# Reading a Binder Interface on a Universal Stress Protein

The target is a universal stress protein from Chloroflexota, possibly one domain of a longer chain.

Target sequence: MKVSSVLVSVSGDSCDEEMVRLACDLLESSRSMIHILYVIEVERGFPVDAEVTPAAAKGEQVLKDMESVARNYKCQMEAKLVQARKAGTAVVQEAVDKGVDAIVVGTSYKRPFGSYSLGESIPYILKNAPCRVIVSRDPAELEQTRLG

The site combines a strand running from Arg132 to Arg137, a helix offering Glu18, Leu22, Asp25 and Leu26, and nearby loops including Met1 to Val3, Glu28 and Pro139. It mixes greasy patches with charged residues.

The binder is a 64-residue minibinder. Its first strand pairs, backbone to backbone, with the target's strand, and its first helix lies across the rest of the site.

Starting binder: MYIIVYIPTKDEEDAERFANEIYSTLQSIHGGRVKREGVISTENAYIVYFRILDDEEYRRYRRQ

The two are predicted to dock like this:
């Protein structure tokens, strides 16, 4: 089975590049599309469109770097920066809106996989995504677990 | 690094085909550092996981 459209959620993490490469390698042709998404979470107590200039600048730089990685591949690409209350909800909504065949997400700097202590994003995405989900787990999380 | 693949299907054959595609893709990127670590079958999904060895782990793996 081939994948023609993939959503990759990036966060400025060392795993971002590996996720983008994996996504691009799964795509079979120049007619295939990679969607690269950066989500800024805005806490309640602030408007969802609140000032986020430093975060937006970081997000734009991350997206620019990941576009550079994707440019080495034949697929088409789109990059998008969004502000949302919850990253998991934004990822699922984007996957639905774009009709992607798979979601690629990372769990860097979060609690070990297999626990709902990973916060809401990964469990929510796994429960609600309309497609396959690929989760990349950063060795740094294993390092934190070992020390605890 | 772990790569965990959630495949929401009851069709085992379909899940295996996708898992094999991921495995093949990971091998093209990482070569012999890729290990298929296992699969978990649930009521409505298959969860397949792979490990990508870092330099220290790979050196130990090769020495046997």
């Amino acid at each position: 089975m081939k994948v023609s459209s993939v959503l990759v959620s990036v966060s400025g993490d060392s795993c971002d590049e590996e996720m983008v490469r994996l996504a691009c390698d799964l795509l079979e042709s120049s007619r295939s599309m990679i969607h690269i998404l950066y989500v800024i979470e805005v806490e309640r107590g602030f408007p969802v469109d609140a000032e986020v200039t430093p975060a937006a600048a970081k997000g734009e730089q991350v997206l620019k770097d990941m576009e550079s990685v994707a440019r080495n591949y034949k697929c088409q690409m789109e990059a998008k920066l969004v502000q949302a209350r919850k990253a998991g909800t934004a990822v699922v909504q984007e996957a639905v809106d774009k009709g992607v065949d798979a979601i690629v997400v990372g769990t860097s700097y979060k609690r070990p996989f297999g626990s709902y202590s990973l916060g809401e994003s990964i469990p929510y995405i796994l429960k609600n995504a309309p497609c396959r989900v690929i989760v990349s787990r950063d060795p740094a999380e294993l390092e934190q677990t070992r020390l605890g | 690094m772990y790569i965990i693949v959630y495949i929401p299907t009851k069709d085992e054959e379909d899940a295996e085909r996708f898992a094999n595609e991921i495995y093949s893709t990971l091998q093209s990127i990482h070569g012999g550092r890729v290990k298929r670590e296992g699969v978990i079958s649930t009521e409505n999904a298959y969860i397949v996981y792979f490990r990508i060895l870092d330099d220290e782990e790979y050196r130990r793996y090769r020495r046997q």

All structures and outcomes here are computed from modelled interfaces; nothing has been measured in the laboratory. Each mutant is compared with the baseline, meaning the best design so far, and replaces it only if predicted to be better. Try answering each problem before reading its solution.

## 1. Tyr2Asn and Phe18Ala

Problem: Tyr2 is in the binder's first strand and Phe18 in its first helix. What are Tyr2Asn and Phe18Ala, made together, likely to do to binding?

Solution: Likely diminish it, so the baseline stays. In the baseline, Tyr2 pairs through its backbone with the target's Arg137, while Phe18 lies against the target's Val3 and Arg132. The model does not settle where either new side chain goes. Alanine is much smaller than phenylalanine, so lost contact area may contribute.

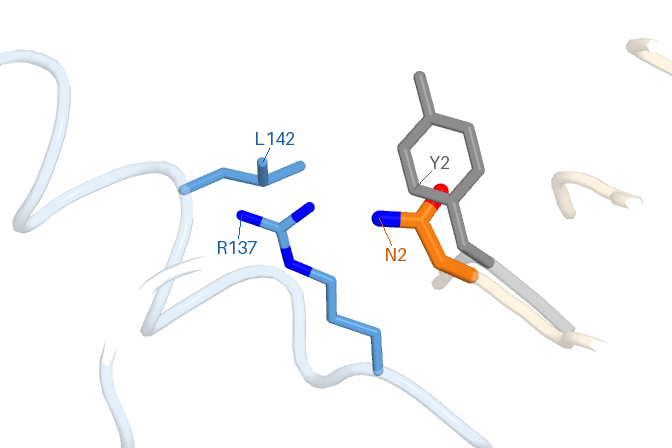
Tyr2Asn near the target's Arg137 and Leu142, laid onto the earlier pose, with the old side chain gray, the new one orange and target residues blue. Only one of the repeated predictions is pictured each time, with dashes for its possible hydrogen bonds; the text goes by what most predictions agree on, which may be fewer bonds.

## 2. Ile22Leu and His30Asn

Problem: Both positions are in the binder's first helix. After Ile22Leu and His30Asn, how well does this binder bind?

Solution: Probably less well than before; the baseline is kept. Ile22 sits against the target's Leu26, and His30 hydrogen-bonds to the target's Glu18. Neither replacement is placed reliably. Leucine is as greasy as isoleucine, but asparagine is smaller than histidine and may not serve Glu18 as well.

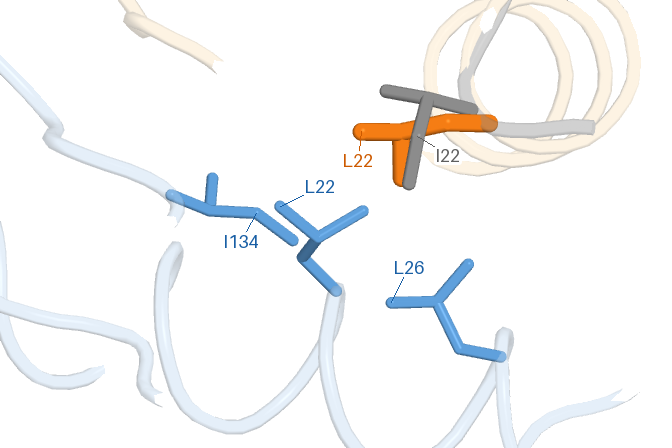
Ile22Leu beside the target's Leu22, Leu26 and Ile134, laid onto the earlier pose.

## 3. Ile3Val and His30Gln

Problem: Ile3 is in the first strand, His30 in the first helix. Is Ile3Val with His30Gln a gain-of-affinity combination?

Solution: No, it is predicted to reduce affinity, and the baseline stands. Ile3 covers the target's Ser136, and His30 again supplies the hydrogen bond to Glu18. The new side chains have no dependable modelled positions. Valine is slightly smaller than isoleucine, which might cost some contact, but the two edits cannot be separated.

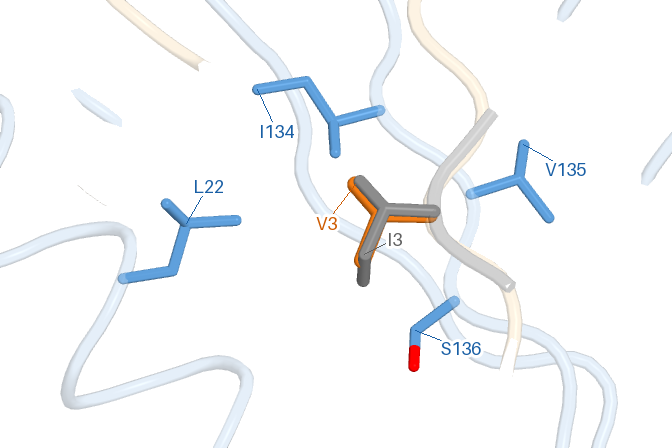
Ile3Val near the target's Leu22, Ile134, Val135 and Ser136, laid onto the earlier pose.

## 4. Tyr2Phe and Tyr6Ile

Problem: Two tyrosines in the binder's first strand change. What is the net effect on binding when the baseline is altered to give the Tyr2Phe, Tyr6Ile mutant?

Solution: A net loss in predicted binding, so neither edit is carried forward. Both tyrosines pair through their backbones, Tyr2 with the target's Arg137 and Tyr6 with its Val133. Tyr6 also rests its side chain on Leu126. The mutant's contacts there are uncertain. Isoleucine lacks an aromatic ring, which may weaken the cover over Leu126.

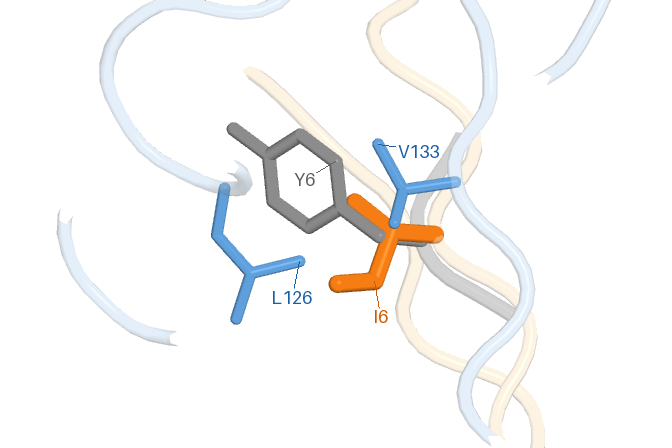
Tyr6Ile beside the target's Leu126 and Val133, laid onto the earlier pose.

## 5. Tyr2His and Glu21Arg

Problem: Consider Tyr2His in the first strand with Glu21Arg in the first helix. Do they raise, lower or preserve binding to the target?

Solution: They raise it, by a large predicted margin, and both join the baseline. His2 keeps the backbone pairing with the target's Arg137 and adds contact with Pro139. Glu21 made only slight contact with the target, whereas Arg21 hydrogen-bonds to the backbone of Leu26 and forms a salt bridge with Glu28. Swapping a negative charge for a positive one beside Glu28 plausibly helps, though the pair was tested together.

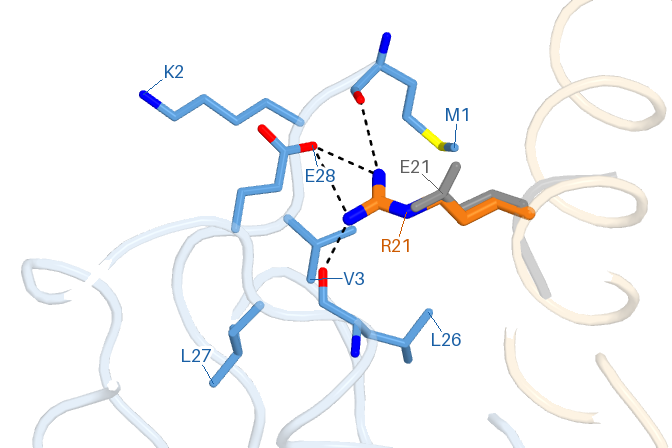
Glu21Arg among the target's Met1, Lys2, Val3, Leu26, Leu27 and Glu28.

## 6. Met1Gln and Gly32Pro

Problem: Met1 begins the first strand, and Gly32 is in a loop. With Met1Gln and Gly32Pro, is binding to the target tightened or loosened?

Solution: Seemingly neither, on prediction, and the baseline is unchanged. Met1 lies against the target's Glu18; Gln1 gives that up but hydrogen-bonds to Ser136. Position 32 has no steady target contact before or after. Elsewhere, the binder's Ile22 gains contact with Ile134. A polar contact may simply have replaced a greasy one.

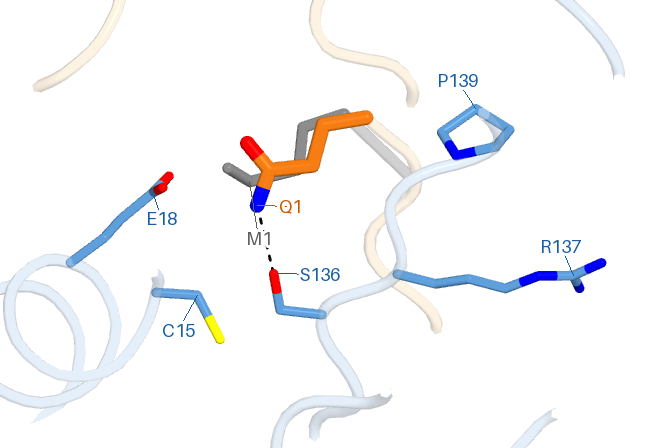
Met1Gln near the target's Cys15, Glu18, Ser136, Arg137 and Pro139.

## 7. Arg17Ile and Phe18Gln

Problem: These neighbors sit in the first helix. What are Arg17Ile and Phe18Gln likely to do to binding?

Solution: Likely diminish it, and severely; the baseline remains. Arg17 has only a light touch on the target's Met1, while Phe18 is well seated against Val3 and Arg132. Neither new side chain has a trustworthy position. Glutamine is polar and has no ring, so it is probably a poorer partner for greasy Val3.

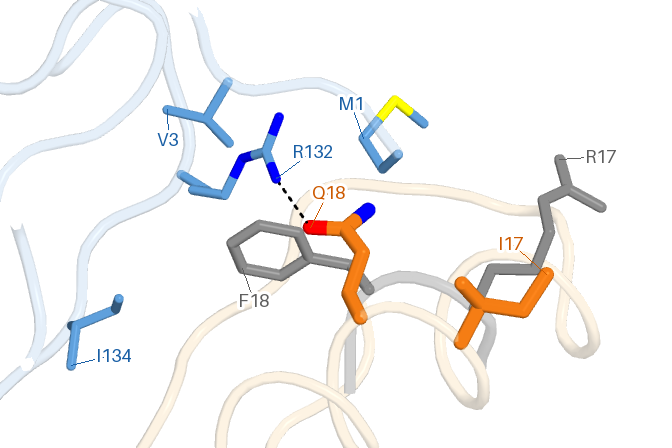
Phe18Gln and Arg17Ile near the target's Met1, Val3, Arg132 and Ile134.

## 8. Pro8Leu and Arg17Glu

Problem: Pro8 is in the loop after the first strand, Arg17 in the first helix. After Pro8Leu and Arg17Glu, how well does this binder bind?

Solution: Probably much less well than before, so the baseline is retained. Pro8 sits firmly against the target's Cys131 and Arg132; Leu8 only grazes Ala129, Pro130 and Cys131. Glu17 gains a hydrogen bond to the backbone of Met1, but the binder's Arg21 loses its contact with Leu26. The weaker fit at position 8 may outweigh the new bond.

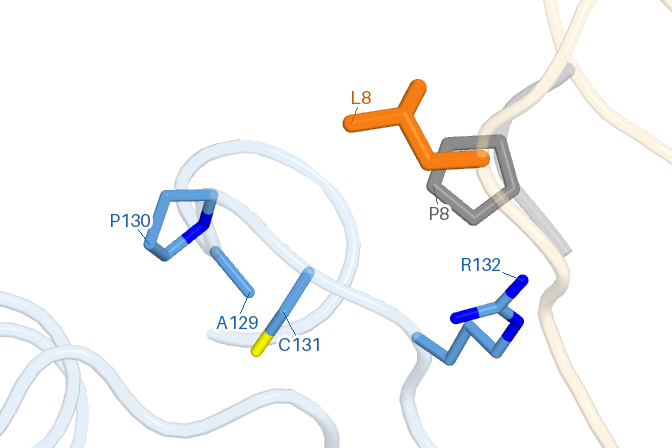
Pro8Leu beside the target's Ala129, Pro130, Cys131 and Arg132.

## 9. Tyr6Ala and Arg21Pro

Problem: One edit is in the first strand, the other in the first helix. Is Tyr6Ala with Arg21Pro a gain-of-affinity combination?

Solution: No, it is predicted to reduce affinity greatly, and the baseline holds. Tyr6 covers the target's Leu126 and pairs with Val133; Arg21 bonds to Leu26's backbone and to Glu28. The mutant's contacts cannot be read with confidence. Still, alanine is small and proline carries no side-chain charge, so Arg21's salt bridge cannot survive.

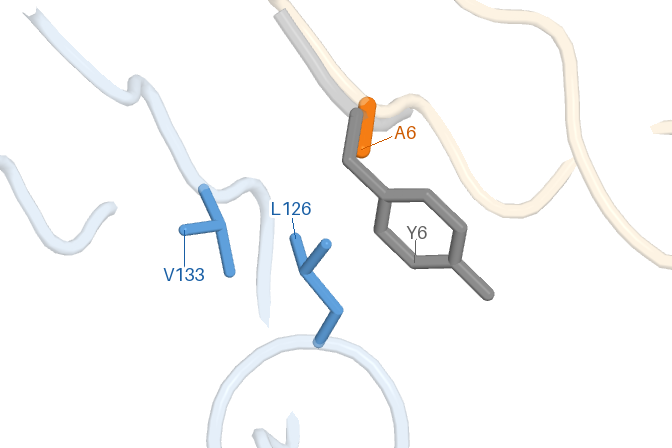
Tyr6Ala near the target's Leu126 and Val133, laid onto the earlier pose.

## 10. Val5Ile and Phe18Tyr

Problem: Val5 is in the first strand and Phe18 in the first helix. What is the net effect on binding when the baseline is altered to give the Val5Ile, Phe18Tyr mutant?

Solution: A large net loss in predicted binding; the baseline stays put. Val5 touches the target's Ile134, and Phe18 lies on Val3 and Arg132. Both replacements resemble the originals, and their positions are unclear, so the contacts do not explain the size of the drop. Tyrosine's added polar group may sit badly in this greasy spot.

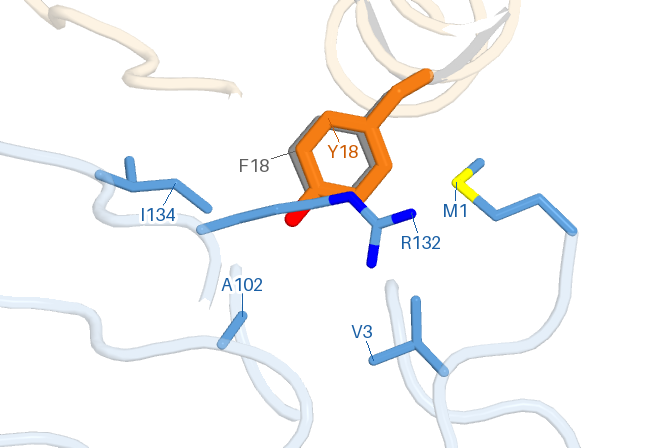
Phe18Tyr among the target's Met1, Val3, Ala102, Arg132 and Ile134, laid onto the earlier pose.

## 11. Thr25Ala and Ser28Arg

Problem: Consider Thr25Ala and Ser28Arg, both in the first helix. Do they raise, lower or preserve binding to the target?

Solution: They are predicted to raise it, and both enter the baseline. Ala25 keeps contact with the target's Asp25 but gives up Leu22. Ser28 scarcely met Asp25; Arg28 forms a salt bridge with it. The binder's Phe18 and Ile22 also gain contact with Ile134. Opposite charges at position 28 offer a likely reason, though Thr25Ala was never tested alone.

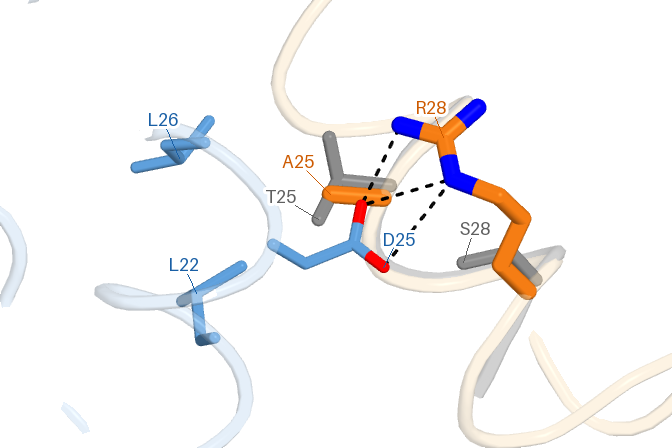
Thr25Ala and Ser28Arg near the target's Leu22, Asp25 and Leu26.

## 12. Pro8Gln and Phe18Arg

Problem: The loop proline and the helix phenylalanine both change. With Pro8Gln and Phe18Arg, is binding to the target tightened or loosened?

Solution: Loosened considerably, by the look of the prediction, and the baseline survives. Pro8 rests on the target's Cys131 and Arg132, and Phe18 now covers Val3, Arg132 and Ile134. The model gives no firm placement for the new side chains. An arginine at position 18 would bring positive charge toward the target's own Arg132, a probable mismatch.

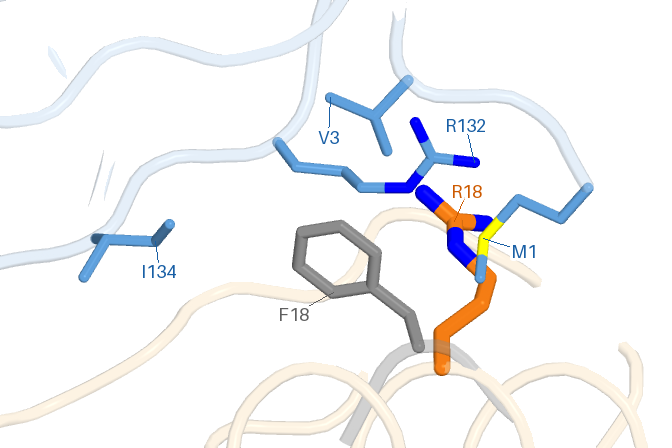
Phe18Arg near the target's Met1, Val3, Arg132 and Ile134, laid onto the earlier pose.

## 13. His2Tyr and Arg21Glu

Problem: These edits restore the starting residues at both positions. What are His2Tyr and Arg21Glu likely to do to binding?

Solution: Likely diminish it, so His2 and Arg21 stay in the baseline. Tyr2 keeps the backbone pairing with the target's Arg137 but loses contact with Pro139. Glu21 loses the salt bridge to Glu28 and the bond to Leu26's backbone, although the binder's Ala25 gains contact with Leu26. Placing negative Glu21 near negative Glu28 is probably unfavorable.

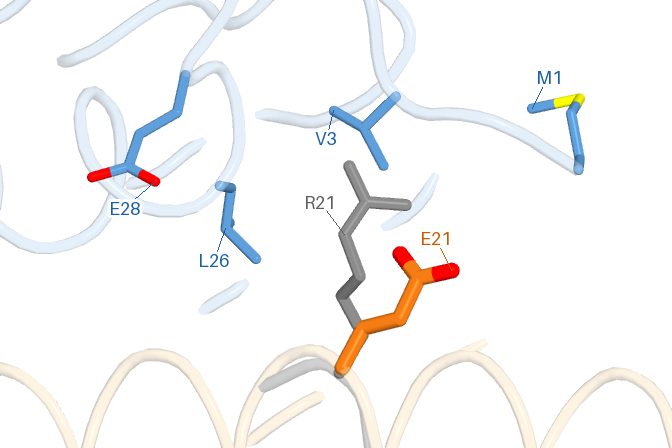
Arg21Glu beside the target's Met1, Val3, Leu26 and Glu28.

## 14. Ile4Met and Ile29Leu

Problem: One edit is in the first strand, the other in the first helix. After Ile4Met and Ile29Leu, how well does this binder bind?

Solution: Probably better than before, and both edits are adopted. Position 4 keeps its backbone pairing with the target's Val135, while Met4 adds side-chain contact with Leu126 and Val135. Leu29 touches the target's Arg21 and Leu22, just as Ile29 did. The extra greasy contact from Met4 is a reasonable explanation, but not an isolated one.

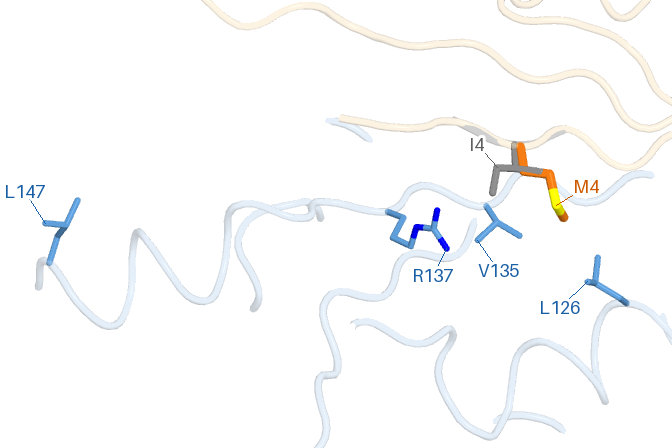
Ile4Met near the target's Leu126, Val135, Arg137 and Leu147.

## 15. Asp14Glu and Gln27Arg

Problem: Both residues are in the first helix. Is Asp14Glu with Gln27Arg a gain-of-affinity combination?

Solution: No, affinity is predicted to be essentially unchanged, and the baseline is not replaced. Asp14 only brushes the target's Arg132, whereas the longer Glu14 forms a salt bridge with it. Position 27 has no steady target contact either way. The binder's Arg28 loses its close contact with Asp25, which may offset the gain.

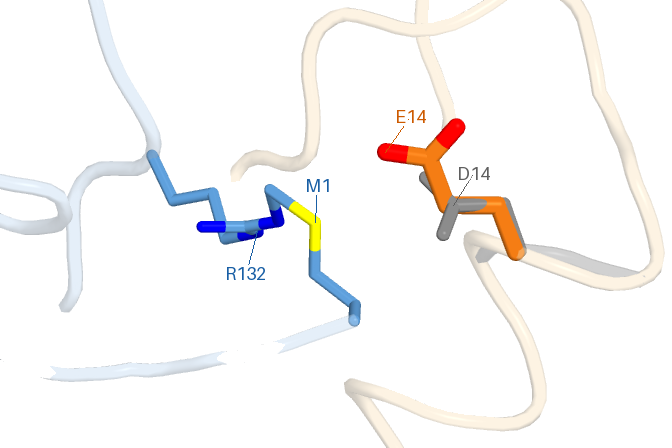
Asp14Glu near the target's Met1 and Arg132.

## 16. Tyr6His and Gly32Pro

Problem: Tyr6 is in the first strand, Gly32 in a loop. What is the net effect on binding when the baseline is altered to give the Tyr6His, Gly32Pro mutant?

Solution: No net effect is predicted, and the baseline carries on. His6 keeps the backbone pairing with the target's Val133 and the contact with Leu126, losing only the side-chain contact with Val133. Position 32 again lacks a steady target contact. Histidine is also aromatic, which may be why it substitutes tolerably.

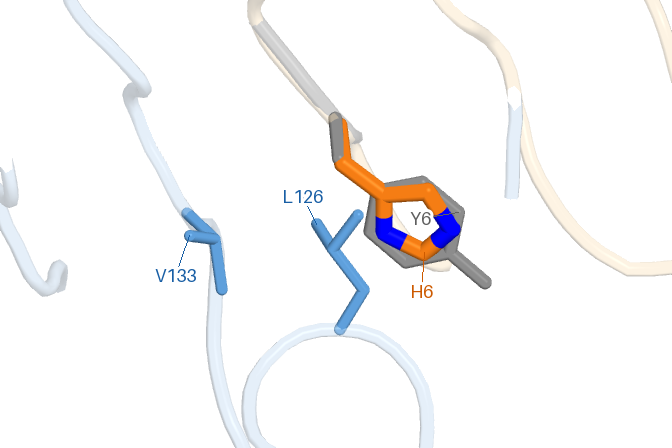
Tyr6His beside the target's Leu126 and Val133.

## 17. Arg28Phe and His30Ala

Problem: Consider Arg28Phe and His30Ala in the first helix. Do they raise, lower or preserve binding to the target?

Solution: They are predicted to lower it, so Arg28 and His30 remain. Arg28's salt bridge with the target's Asp25 disappears, leaving Phe28 with a faint contact. His30 hydrogen-bonds to Glu18 and lies against it; Ala30 has no steady target contact. Replacing charged and polar side chains with greasy ones beside acidic residues likely hurts.

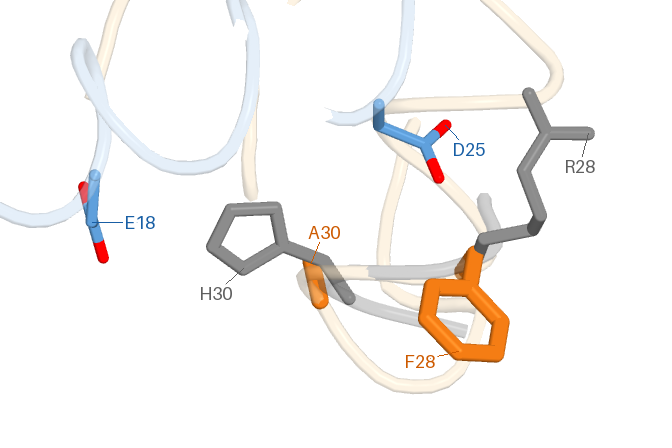
Arg28Phe and His30Ala near the target's Glu18 and Asp25.

## 18. Asp14Glu and Arg62Ile

Problem: Asp14 is in the first helix and Arg62 in the second. With Asp14Glu and Arg62Ile, is binding to the target tightened or loosened?

Solution: Seemingly neither, on prediction, and the baseline keeps Asp14 and Arg62. Glu14 again forms a salt bridge with the target's Arg132, and position 62 has no steady target contact before or after. This added salt bridge may be worth little overall.

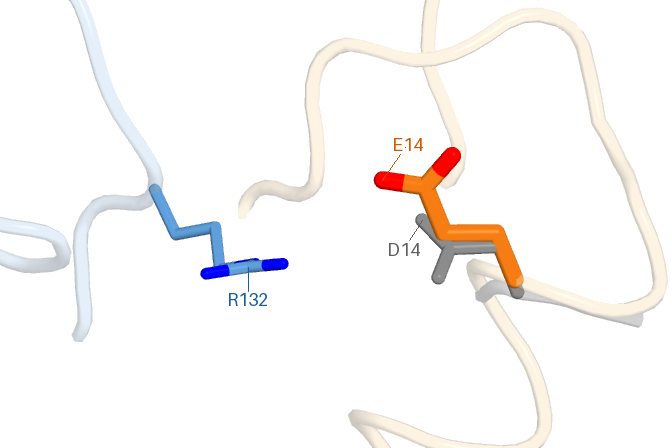
Asp14Glu beside the target's Arg132.

## The final design

The overall best is the baseline left by the Ile4Met, Ile29Leu mutant. It carries Tyr2His, Ile4Met, Glu21Arg, Thr25Ala, Ser28Arg and Ile29Leu, and is predicted to bind far better than the start.

Final binder: MHIMVYIPTKDEEDAERFANRIYSALQRLHGGRVKREGVISTENAYIVYFRILDDEEYRRYRRQ

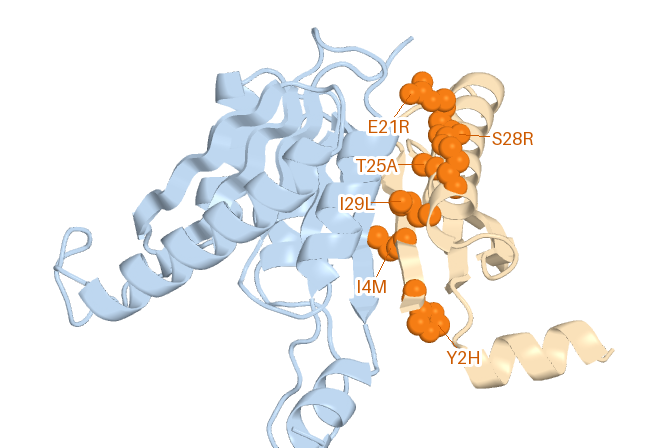
The whole final complex, with the target pale blue, the binder pale orange and the side chains that differ from the start shown as orange spheres.

## What this target wants from a binder

The predictions favor a first strand that pairs by backbone with the target's Val133, Val135 and Arg137. On it, position 4 suits a greasy side chain such as methionine over Leu126 and Val135, and position 6 an aromatic one: tyrosine or histidine seems acceptable, while isoleucine and alanine appear only in weaker mutants. Histidine at position 2 adds contact with Pro139.

On the first helix, Phe18 looks central, lying over Val3, Arg132 and Ile134. Alanine, glutamine, tyrosine and arginine there all accompany losses, though always beside a second edit. Positions 21 and 28 favor arginine, facing Glu28 and Asp25. His30 suits Glu18; asparagine, glutamine and alanine all coincide with weaker predictions. In the loop, Pro8 is best left alone, since both mutants that change it fare far worse.

Avoid placing negative charge near Glu28, or trading the helix's polar contacts with acidic residues for greasy side chains. Expect little from Asp14Glu, despite its salt bridge, or from edits at positions without steady target contact, such as 32. Because every mutant combines two edits, these are leanings for each position, not proofs.